Mutations in an antibody Fv modelled against a Burkholderiales transcriptional regulator

Target, a Burkholderiales transcriptional regulator or one domain of it: MNEHPVEKAAALLGGYKALADRLGVSKSAVHQWKAEGRQVPPEHCPEIERLTLGAVRCEELNDKVDWAFVRRAGGQIPPCDEESVGGVPSPPK

Starting Fv, with heavy (H:) and light (L:) chains each numbered sequentially: VH: QVQLKQSGAELMKPGASVKISCKATGYIFSFFPMEWVKQRPGHGLEWIGEILTSTGFTNYNEKFKGKATLTADTSSNTAYMQLSSLTSEDSAVYYCARLAGFYDGDEFTIRLDFWGQGTSVTVSS VL: DIQLTQSPASLSASVGETVTITCRASGNVIGLLAWYQQKQGKSPQLLVYNANRLADGVPSRFSGSGSGTQYSLKINSLQPEDFGNYYCQHFYTPTLTFGGGTKLELK

In silico complex, binder last:
Amino acid sequence: MNEHPVEKAAALLGGYKALADRLGVSKSAVHQWKAEGRQVPPEHCPEIERLTLGAVRCEELNDKVDWAFVRRAGGQIPPCDEESVGGVPSPPK
Amino acid sequence: QVQLKQSGAELMKPGASVKISCKATGYIFSFFPMEWVKQRPGHGLEWIGEILTSTGFTNYNEKFKGKATLTADTSSNTAYMQLSSLTSEDSAVYYCARLAGFYDGDEFTIRLDFWGQGTSVTVSS
Amino acid sequence: DIQLTQSPASLSASVGETVTITCRASGNVIGLLAWYQQKQGKSPQLLVYNANRLADGVPSRFSGSGSGTQYSLKINSLQPEDFGNYYCQHFYTPTLTFGGGTKLELK
């Protein structure tokens, strides 16, 4: 079984509407996150991880953020780094 | 360095409304929900509710529905709580606190890791 | 909603003593429980999270333990700066509730 992480999160929370409601977004936005070339916006990833008690991780949802740094630094703004985007740490290459 | 700085003490009349601010610095505001807590003199801590700073979605303690309204402004990294229809029971110190909930590689961890300094609200008779 | 019952509500102890504060949950909180210290006139500060993990900068004389519905905070070799109020809190979403608190007074 090759399950999309958004689909896994929705299943754990009782469906797409339940997930969307808990995040404060539309059901259609949640479905669109599964589209080819799309990822969950970074700002929603921590809440999905929280709601699933870590069963679905930020790294599965969005690969444009250095989540290991976010966890270790407590979300502190990273040092000036050319790979950072908008104050959000970028993952190592 | 993470800081939560709350607005100053308020002296209010019964029936009025007050809006308390909590300005966050030193971290990515939209990644962390904000919690609000009430403490009356001689009483313990009481959870009011939380706001998802990413979407503005709120969860309230049922006791505070209709009393407290939580909002957030991502452009200024500031969370707000409005208390309406003030009575003497609303006289308290109010805290904002950041919720951090992440998998750390071994287990899911969760805590209120940073707290504001508190805002005293006094409702006169 | 899950209720947290702390005991004792207050206690007095001397410097150098060891004390234990308990927190009983009305339902299983699966170890998602934190302890906070609040000194007179200050905001609460995190001591322990996930039942047994010390927050950064917390002295090793503090320790947390427990699982399921029963949790404890232990303070070894009390220091003068340890007096104040202690609160437990669970994170079994969507609600967060605090215990009633324990006032620790030094003799």
């Amino acid at each position: 079984m090759n399950e999309h992480p958004v689909e896994k999160a929705a299943a754990l929370l009782g469906g797409y509407k339940a997930l969307a409601d808990r995040l404060g977004v539309s059901k259609s936005a949640v479905h669109q996150w599964k589209a080819e070339g799309r990822q969950v916006p970074p700002e929603h990833c921590p809440e999905i991880e929280r709601l699933t008690l870590g069963a679905v991780r930020c790294e599965e949802l969005n690969d444009k953020v250095d989540w290991a740094f976010v966890r270790r630094a407590g979300g502190q703004i990273p040092p000036c780094d050319e790979e950072s985007v908008g104050g959000v740490p970028s993952p190592p290459k | 360095q993470v800081q939560l700085k709350q607005s100053g003490a308020e002296l209010m009349k019964p029936g009025a409304s007050v809006k308390i601010s909590c300005k966050a610095t030193g971290y990515i505001f939209s990644f962390f929900p904000m919690e609000w807590v009430k403490q009356r003199p001689g009483h313990g801590l009481e959870w009011i509710g939380e706001i998802l700073t990413s979407t503005g979605f709120t969860n309230y303690n049922e006791k505070f529905k209709g009393k407290a309204t939580l909002t957030a402004d991502t452009s200024s990294n500031t969370a707000y709580m409005q208390l309406s229809s003030l009575t003497s029971e609303d006289s308290a110190v109010y805290y904002c606190a950041r919720l951090a909930g992440f998998y750390d590689g071994d287990e899911f961890t969760i805590r209120l890791d940073f707290w504001g300094q508190g805002t005293s609200v006094t409702v006169s008779s | 909603d899950i209720q947290l019952t702390q005991s004792p509500a207050s206690l007095s102890a001397s410097v150098g003593e060891t004390v234990t504060i308990t927190c009983r949950a009305s339902g299983n909180v699966i170890g998602l429980l934190a302890w906070y210290q609040q000194k007179q006139g200050k905001s609460p500060q995190l001591l322990v999270y996930n039942a047994n993990r010390l927050a950064d900068g917390v002295p090793s004389r503090f320790s947390g333990s427990g699982s399921g519905t029963q949790y404890s905070l232990k303070i070894n070799s009390l220091q003068p700066e340890d007096f104040g109020n202690y609160y437990c809190q669970h994170f079994y979403t969507p609600t967060l509730t605090f215990g009633g608190g324990t006032k620790l007074e030094l003799k």

All structures and binding outcomes here came from computational prediction, and none was measured.

The first design, H:phenylalanine 102 to leucine with H:aspartate 104 to leucine, made predicted binding stronger. In CDR-H3, H:Phe102 had lain against target Pro46, Val70 and Arg71, whereas the leucine met Pro46 and Glu49. Position 104 only grazed Arg71 in either form. H:Tyr103 and H:Phe108 gained contacts with target Gly54 and Glu49, respectively, suggesting that the loop settled more closely. This became the working design.

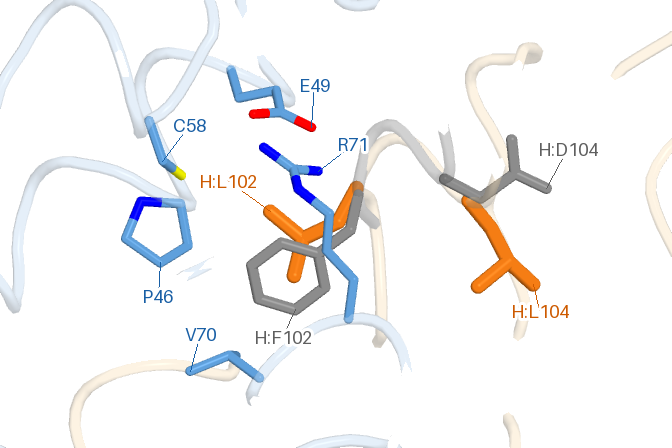
H:Phe102 and H:Asp104, each changed to leucine, near Pro46, Glu49, Val70 and Arg71, with old side chains gray, new ones orange and target residues blue. Throughout, dashed lines are the polar contacts of just the one model drawn; the description keeps to bonds found in a majority of the models.

In terms of predicted binding, H:isoleucine 28 to leucine with H:phenylalanine 57 to aspartate was a large step backward. No reliable pose emerged. H:Ile28 had only brushed the target, while H:Phe57 in CDR-H2 had rested on target Arg22 and Gly24. An aspartate there may have been repelled by nearby target Asp21.

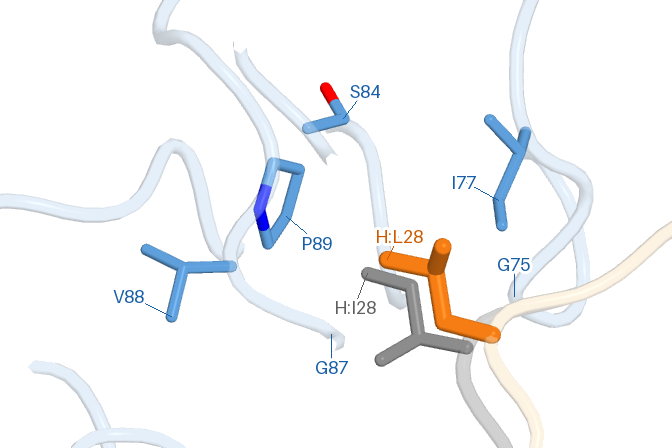
H:Ile28 to leucine, overlaid on the working design's pose, near target Gly75, Ile77 and Pro89.

The form carrying H:leucine 52 to tryptophan and H:phenylalanine 57 to aspartate was predicted to grip the target far less tightly. It could not be placed with confidence. H:Leu52 in CDR-H2 had fitted against target Leu23 and Glu47, where an indole may have been too bulky, although the recurring aspartate could also have been responsible.

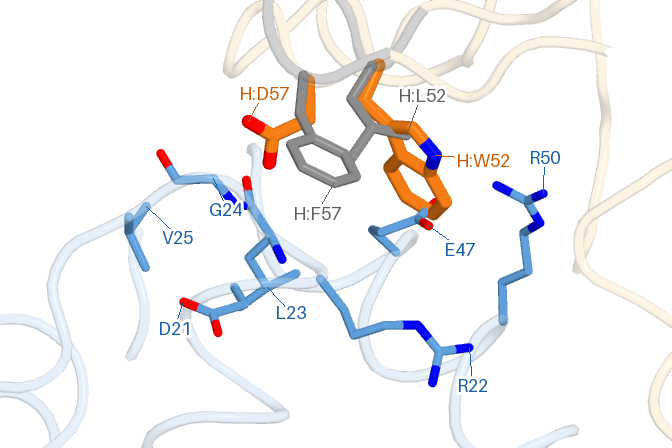
H:Leu52 to tryptophan and H:Phe57 to aspartate, overlaid on the working design's pose, near target Asp21, Arg22, Leu23 and Glu47.

Once H:tyrosine 103 to glutamine and H:phenylalanine 108 to histidine were introduced, the predicted interaction was roughly preserved. Glutamine kept the backbone hydrogen bonds to target Glu49 and Arg71 and the contact with Arg57, but no longer reached Gly54. Histidine gave up packing against Glu49, Arg50 and Gly54, yet stayed on Leu53 and hydrogen-bonded to its backbone. Polar bonding may have offset the lost packing. The working design was unchanged.

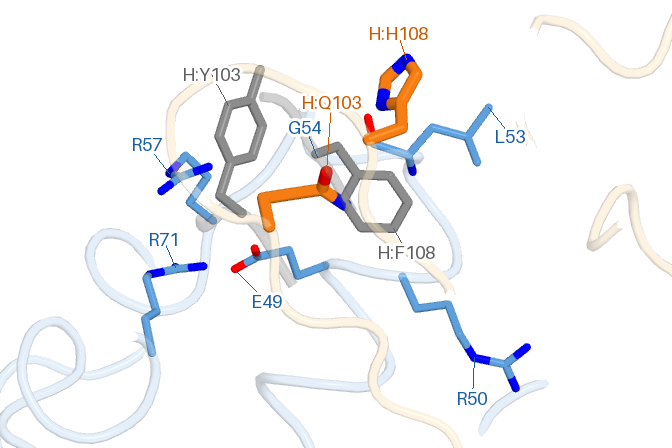
H:Tyr103 to glutamine and H:Phe108 to histidine beside target Glu49, Leu53, Arg57 and Arg71.

Combining H:threonine 55 to tryptophan with L:proline 94 to tyrosine made predicted binding much weaker. The model found no dependable pose. H:Thr55 in CDR-H2 had hydrogen-bonded to the backbone of target Leu23 and sat against Gly24, a close approach probably unsuited to a large ring. L:Pro94 had merely skimmed target Arg22.

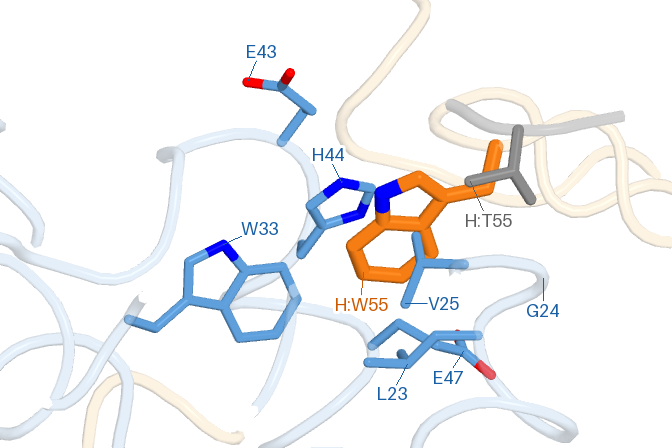
H:Thr55 to tryptophan, overlaid on the working design's pose, near target Leu23, Gly24 and His44.

For computed binding, H:tyrosine 27 to arginine with H:phenylalanine 108 to glycine was a major setback. The complex was no longer confidently predicted. H:Tyr27 had been peripheral, but H:Phe108 had covered target Glu49, Arg50, Leu53 and Gly54. Unlike histidine, glycine offered no side chain to this patch and may also have loosened CDR-H3.

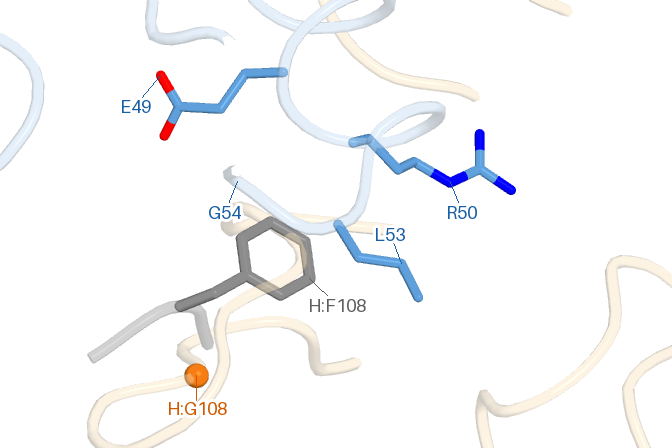
H:Phe108 to glycine, overlaid on the working design's pose, near target Glu49, Arg50, Leu53 and Gly54.

The design with H:phenylalanine 57 to lysine and L:phenylalanine 91 to leucine was expected to hold the target more tightly. Position 57 exchanged contact with target Arg22 for Leu23 and kept Gly24. A positive charge might have suited the vicinity of target Asp21, though no salt bridge appeared. Position 91 in CDR-L3 had no consistent target contact in either form, so any effect was presumably indirect. Both mutations entered the working design.

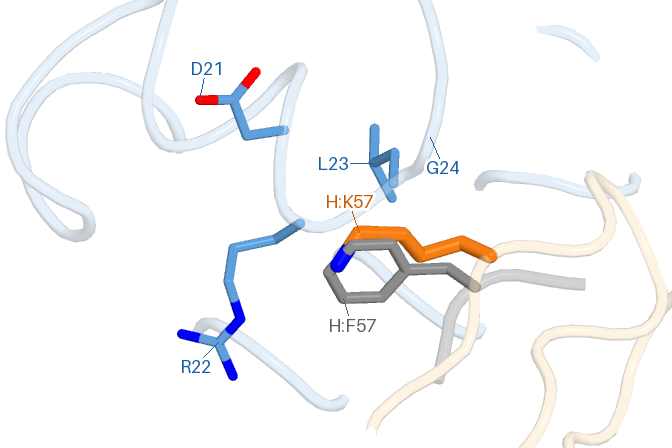
H:Phe57 to lysine beside target Asp21, Arg22, Leu23 and Gly24.

With H:tyrosine 103 to glutamine and L:leucine 32 to isoleucine in place, the modelled interaction was severely undermined. No credible pose remained. H:Tyr103 had hydrogen-bonded to target Glu49, Arg57 and Arg71, while L:Leu32 had only grazed Leu53. Because the same glutamine had been tolerated earlier, the cause may have been the isoleucine or the different background.

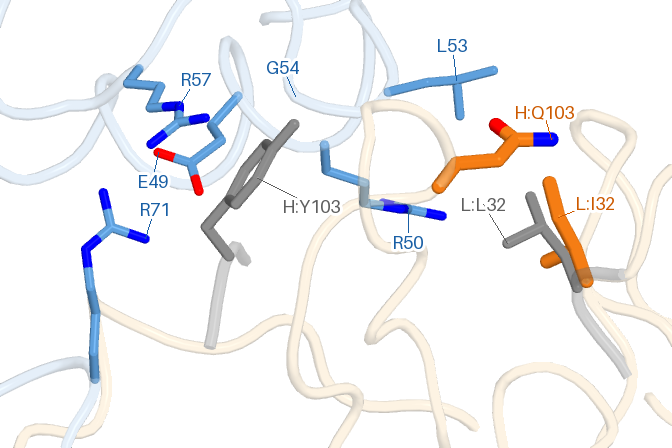
H:Tyr103 to glutamine and L:Leu32 to isoleucine, overlaid on the working design's pose, near target Glu49, Leu53, Arg57 and Arg71.

Mutating H:threonine 55 to tyrosine and H:isoleucine 110 to tyrosine made computed binding much weaker. The binder's placement became uncertain. The threonine had nestled against target Leu23 and Gly24, and H:Ile110 in CDR-H3 against Arg50. Either aromatic ring could have crowded its site.

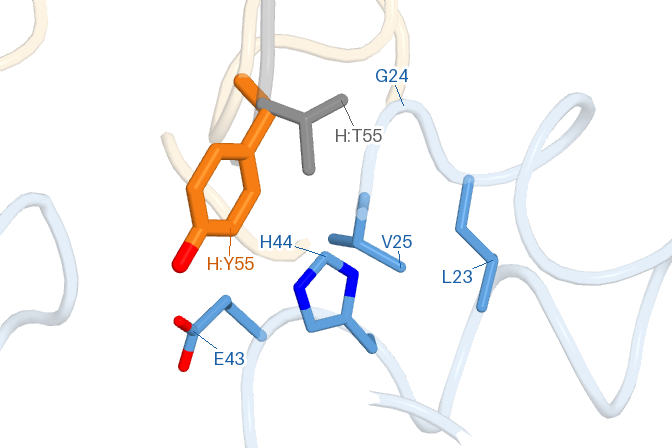
H:Thr55 to tyrosine near target Leu23, Gly24 and His44.

In predicted binding, H:phenylalanine 32 to proline with H:threonine 55 to lysine fell far behind the working design. The lysine lay against target Val25 and His44 and lacked the hydrogen bond to Leu23, suggesting that it was too long for the threonine's niche. The proline lost light contacts with target Val70 and Gly74 and may have distorted CDR-H1.

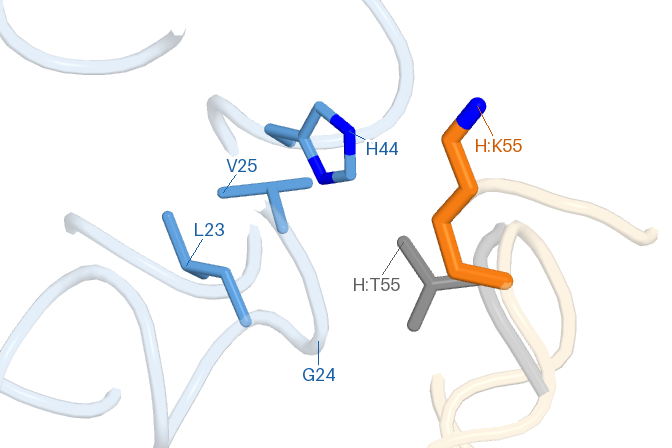
H:Thr55 to lysine beside target Leu23, Gly24, Val25 and His44.

The form bearing H:threonine 55 to serine and H:alanine 100 to proline was predicted to grip more tightly. Serine kept the hydrogen bond to the target Leu23 backbone and the contact with Gly24. Position 100 made no steady contact before or after, but proline may have stiffened CDR-H3. Elsewhere, L:Tyr92 reached target Leu53, and an unfavorable approach of H:Glu50 to target Glu47 disappeared. The pair was carried forward, its separate contributions unresolved.

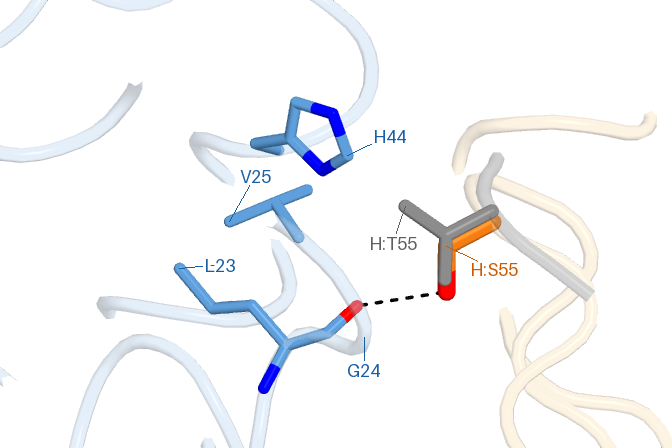
H:Thr55 to serine beside target Leu23 and Gly24.

After H:leucine 52 to phenylalanine and H:glycine 101 to lysine were made, the predicted interaction was greatly weakened. No pose was well supported. The phenyl ring may have overfilled the leucine's space against target Leu23 and Glu47. H:Gly101 had lain near target Pro46, Glu49 and Arg50, where a lysine might also have lacked room.

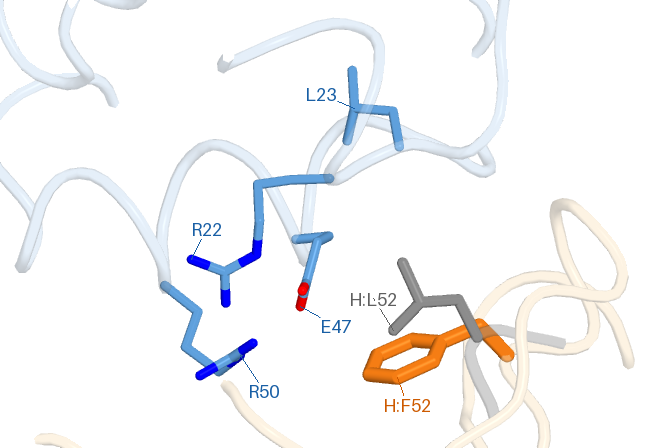
H:Leu52 to phenylalanine near target Leu23, Glu47 and Arg50.

Pairing H:tyrosine 27 to valine with H:arginine 98 to lysine made modelled binding weaker. Valine brushed target Gly75, Gln76 and Ile77 just as tyrosine had. The shorter lysine, however, lost the arginine's hydrogen bond to the target Gly74 backbone, and H:Tyr103 lost its bond to Glu49. These changes suggested that the arginine had helped seat CDR-H3.

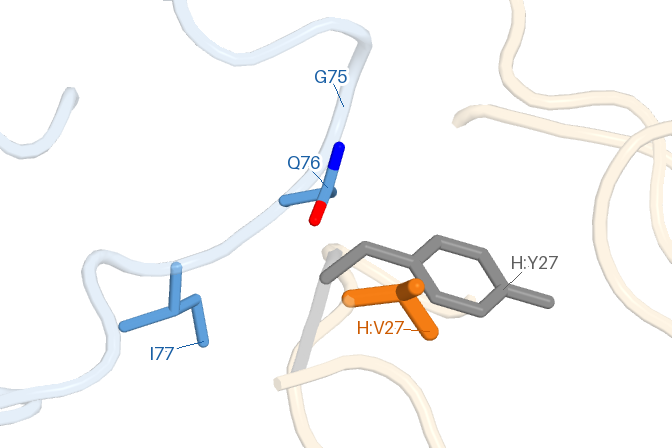
H:Tyr27 to valine near target Gly75, Gln76 and Ile77.

In terms of expected binding, H:glycine 26 to alanine with H:lysine 57 to serine was neither a clear gain nor a loss. Alanine retained the main-chain hydrogen bond between CDR-H1 and target Ile77. Serine only skimmed target Asp21 through Gly24, where lysine had rested on Gly24, implying that a positive charge was not essential. Neither mutation was kept.

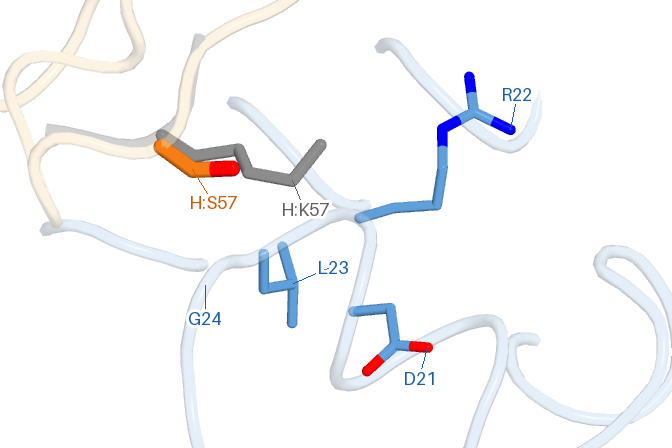
H:Lys57 to serine beside target Asp21, Arg22, Leu23 and Gly24.

The design carrying H:leucine 52 to phenylalanine and H:leucine 102 to alanine was computed to grip far less tightly. It yielded no trustworthy pose. A ring again replaced the leucine beside target Leu23 and Glu47, and alanine was probably too short to preserve packing against target Pro46 and Glu49.

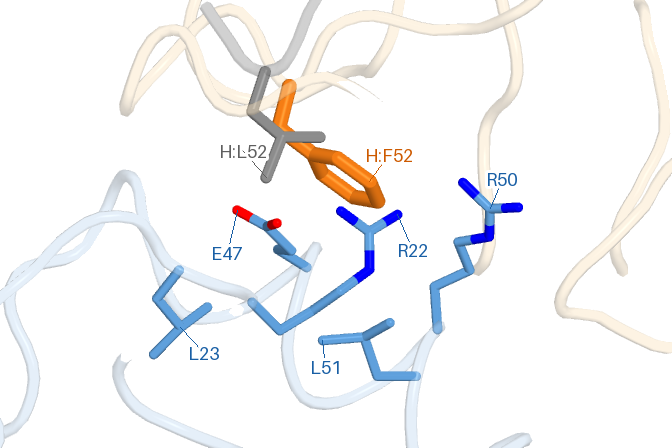
H:Leu52 to phenylalanine near target Arg22, Leu23 and Glu47.

Once H:glycine 26 to threonine and H:proline 33 to alanine were introduced, the predicted interaction was undermined. The main-chain bond to target Ile77 survived, but position 33 lost its light contact with Glu47 and Arg50, and framework H:Val2 left Gln76. A branched residue or the missing proline may have reshaped CDR-H1, though the contacts did not settle which.

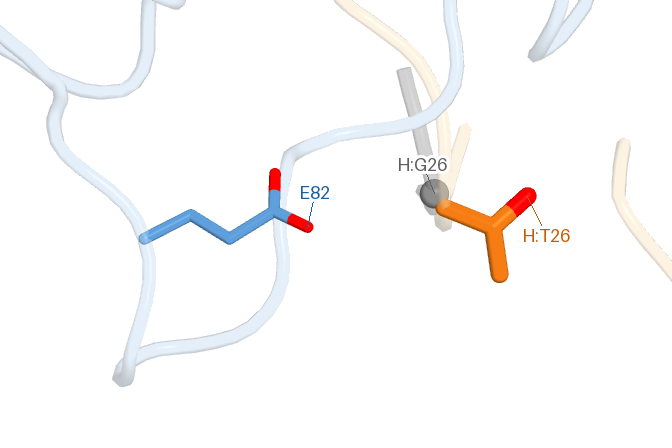
H:Gly26 to threonine with target Glu82.

The best design carried H:Ser55, H:Lys57, H:Pro100, H:Leu102, H:Leu104 and L:Leu91. It had a confidently modelled interface and was predicted to bind far better than the starting Fv.

Final sequence: VH: QVQLKQSGAELMKPGASVKISCKATGYIFSFFPMEWVKQRPGHGLEWIGEILTSSGKTNYNEKFKGKATLTADTSSNTAYMQLSSLTSEDSAVYYCARLPGLYLGDEFTIRLDFWGQGTSVTVSS VL: DIQLTQSPASLSASVGETVTITCRASGNVIGLLAWYQQKQGKSPQLLVYNANRLADGVPSRFSGSGSGTQYSLKINSLQPEDFGNYYCQHLYTPTLTFGGGTKLELK

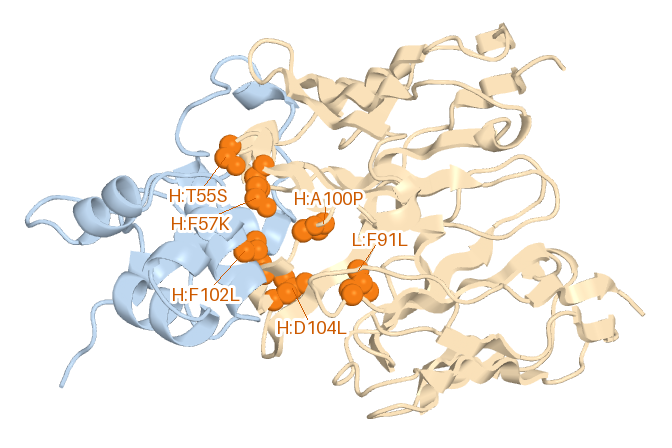
The final complex, with the target pale blue, the binder pale orange and side chains differing from the start as orange spheres.

Overall, the predictions favored an interface carried by the heavy chain, although paired mutations left each preference an inference. H:Phe31 covered target Pro42, Glu43, Pro46, Trp67 and Val70, and H:Glu50 formed a salt bridge with target Arg50; neither was varied. In CDR-H3, the favored residues were arginine at H:98 to reach the target Gly74 backbone, proline at H:100, and leucines at H:102 and H:104 against Pro46, Glu49 and Arg71. H:Tyr103 supplied backbone hydrogen bonds, and H:108 suited a ring over target Leu53. In CDR-H2, the models preferred leucine at H:52, a small hydroxyl residue at H:55 for the target Leu23 backbone, and lysine or serine at H:57.

The predictions disfavored designs with aromatics at H:52, long or bulky residues at H:55, aspartate at H:57, or the side chain stripped back at H:102 or H:108.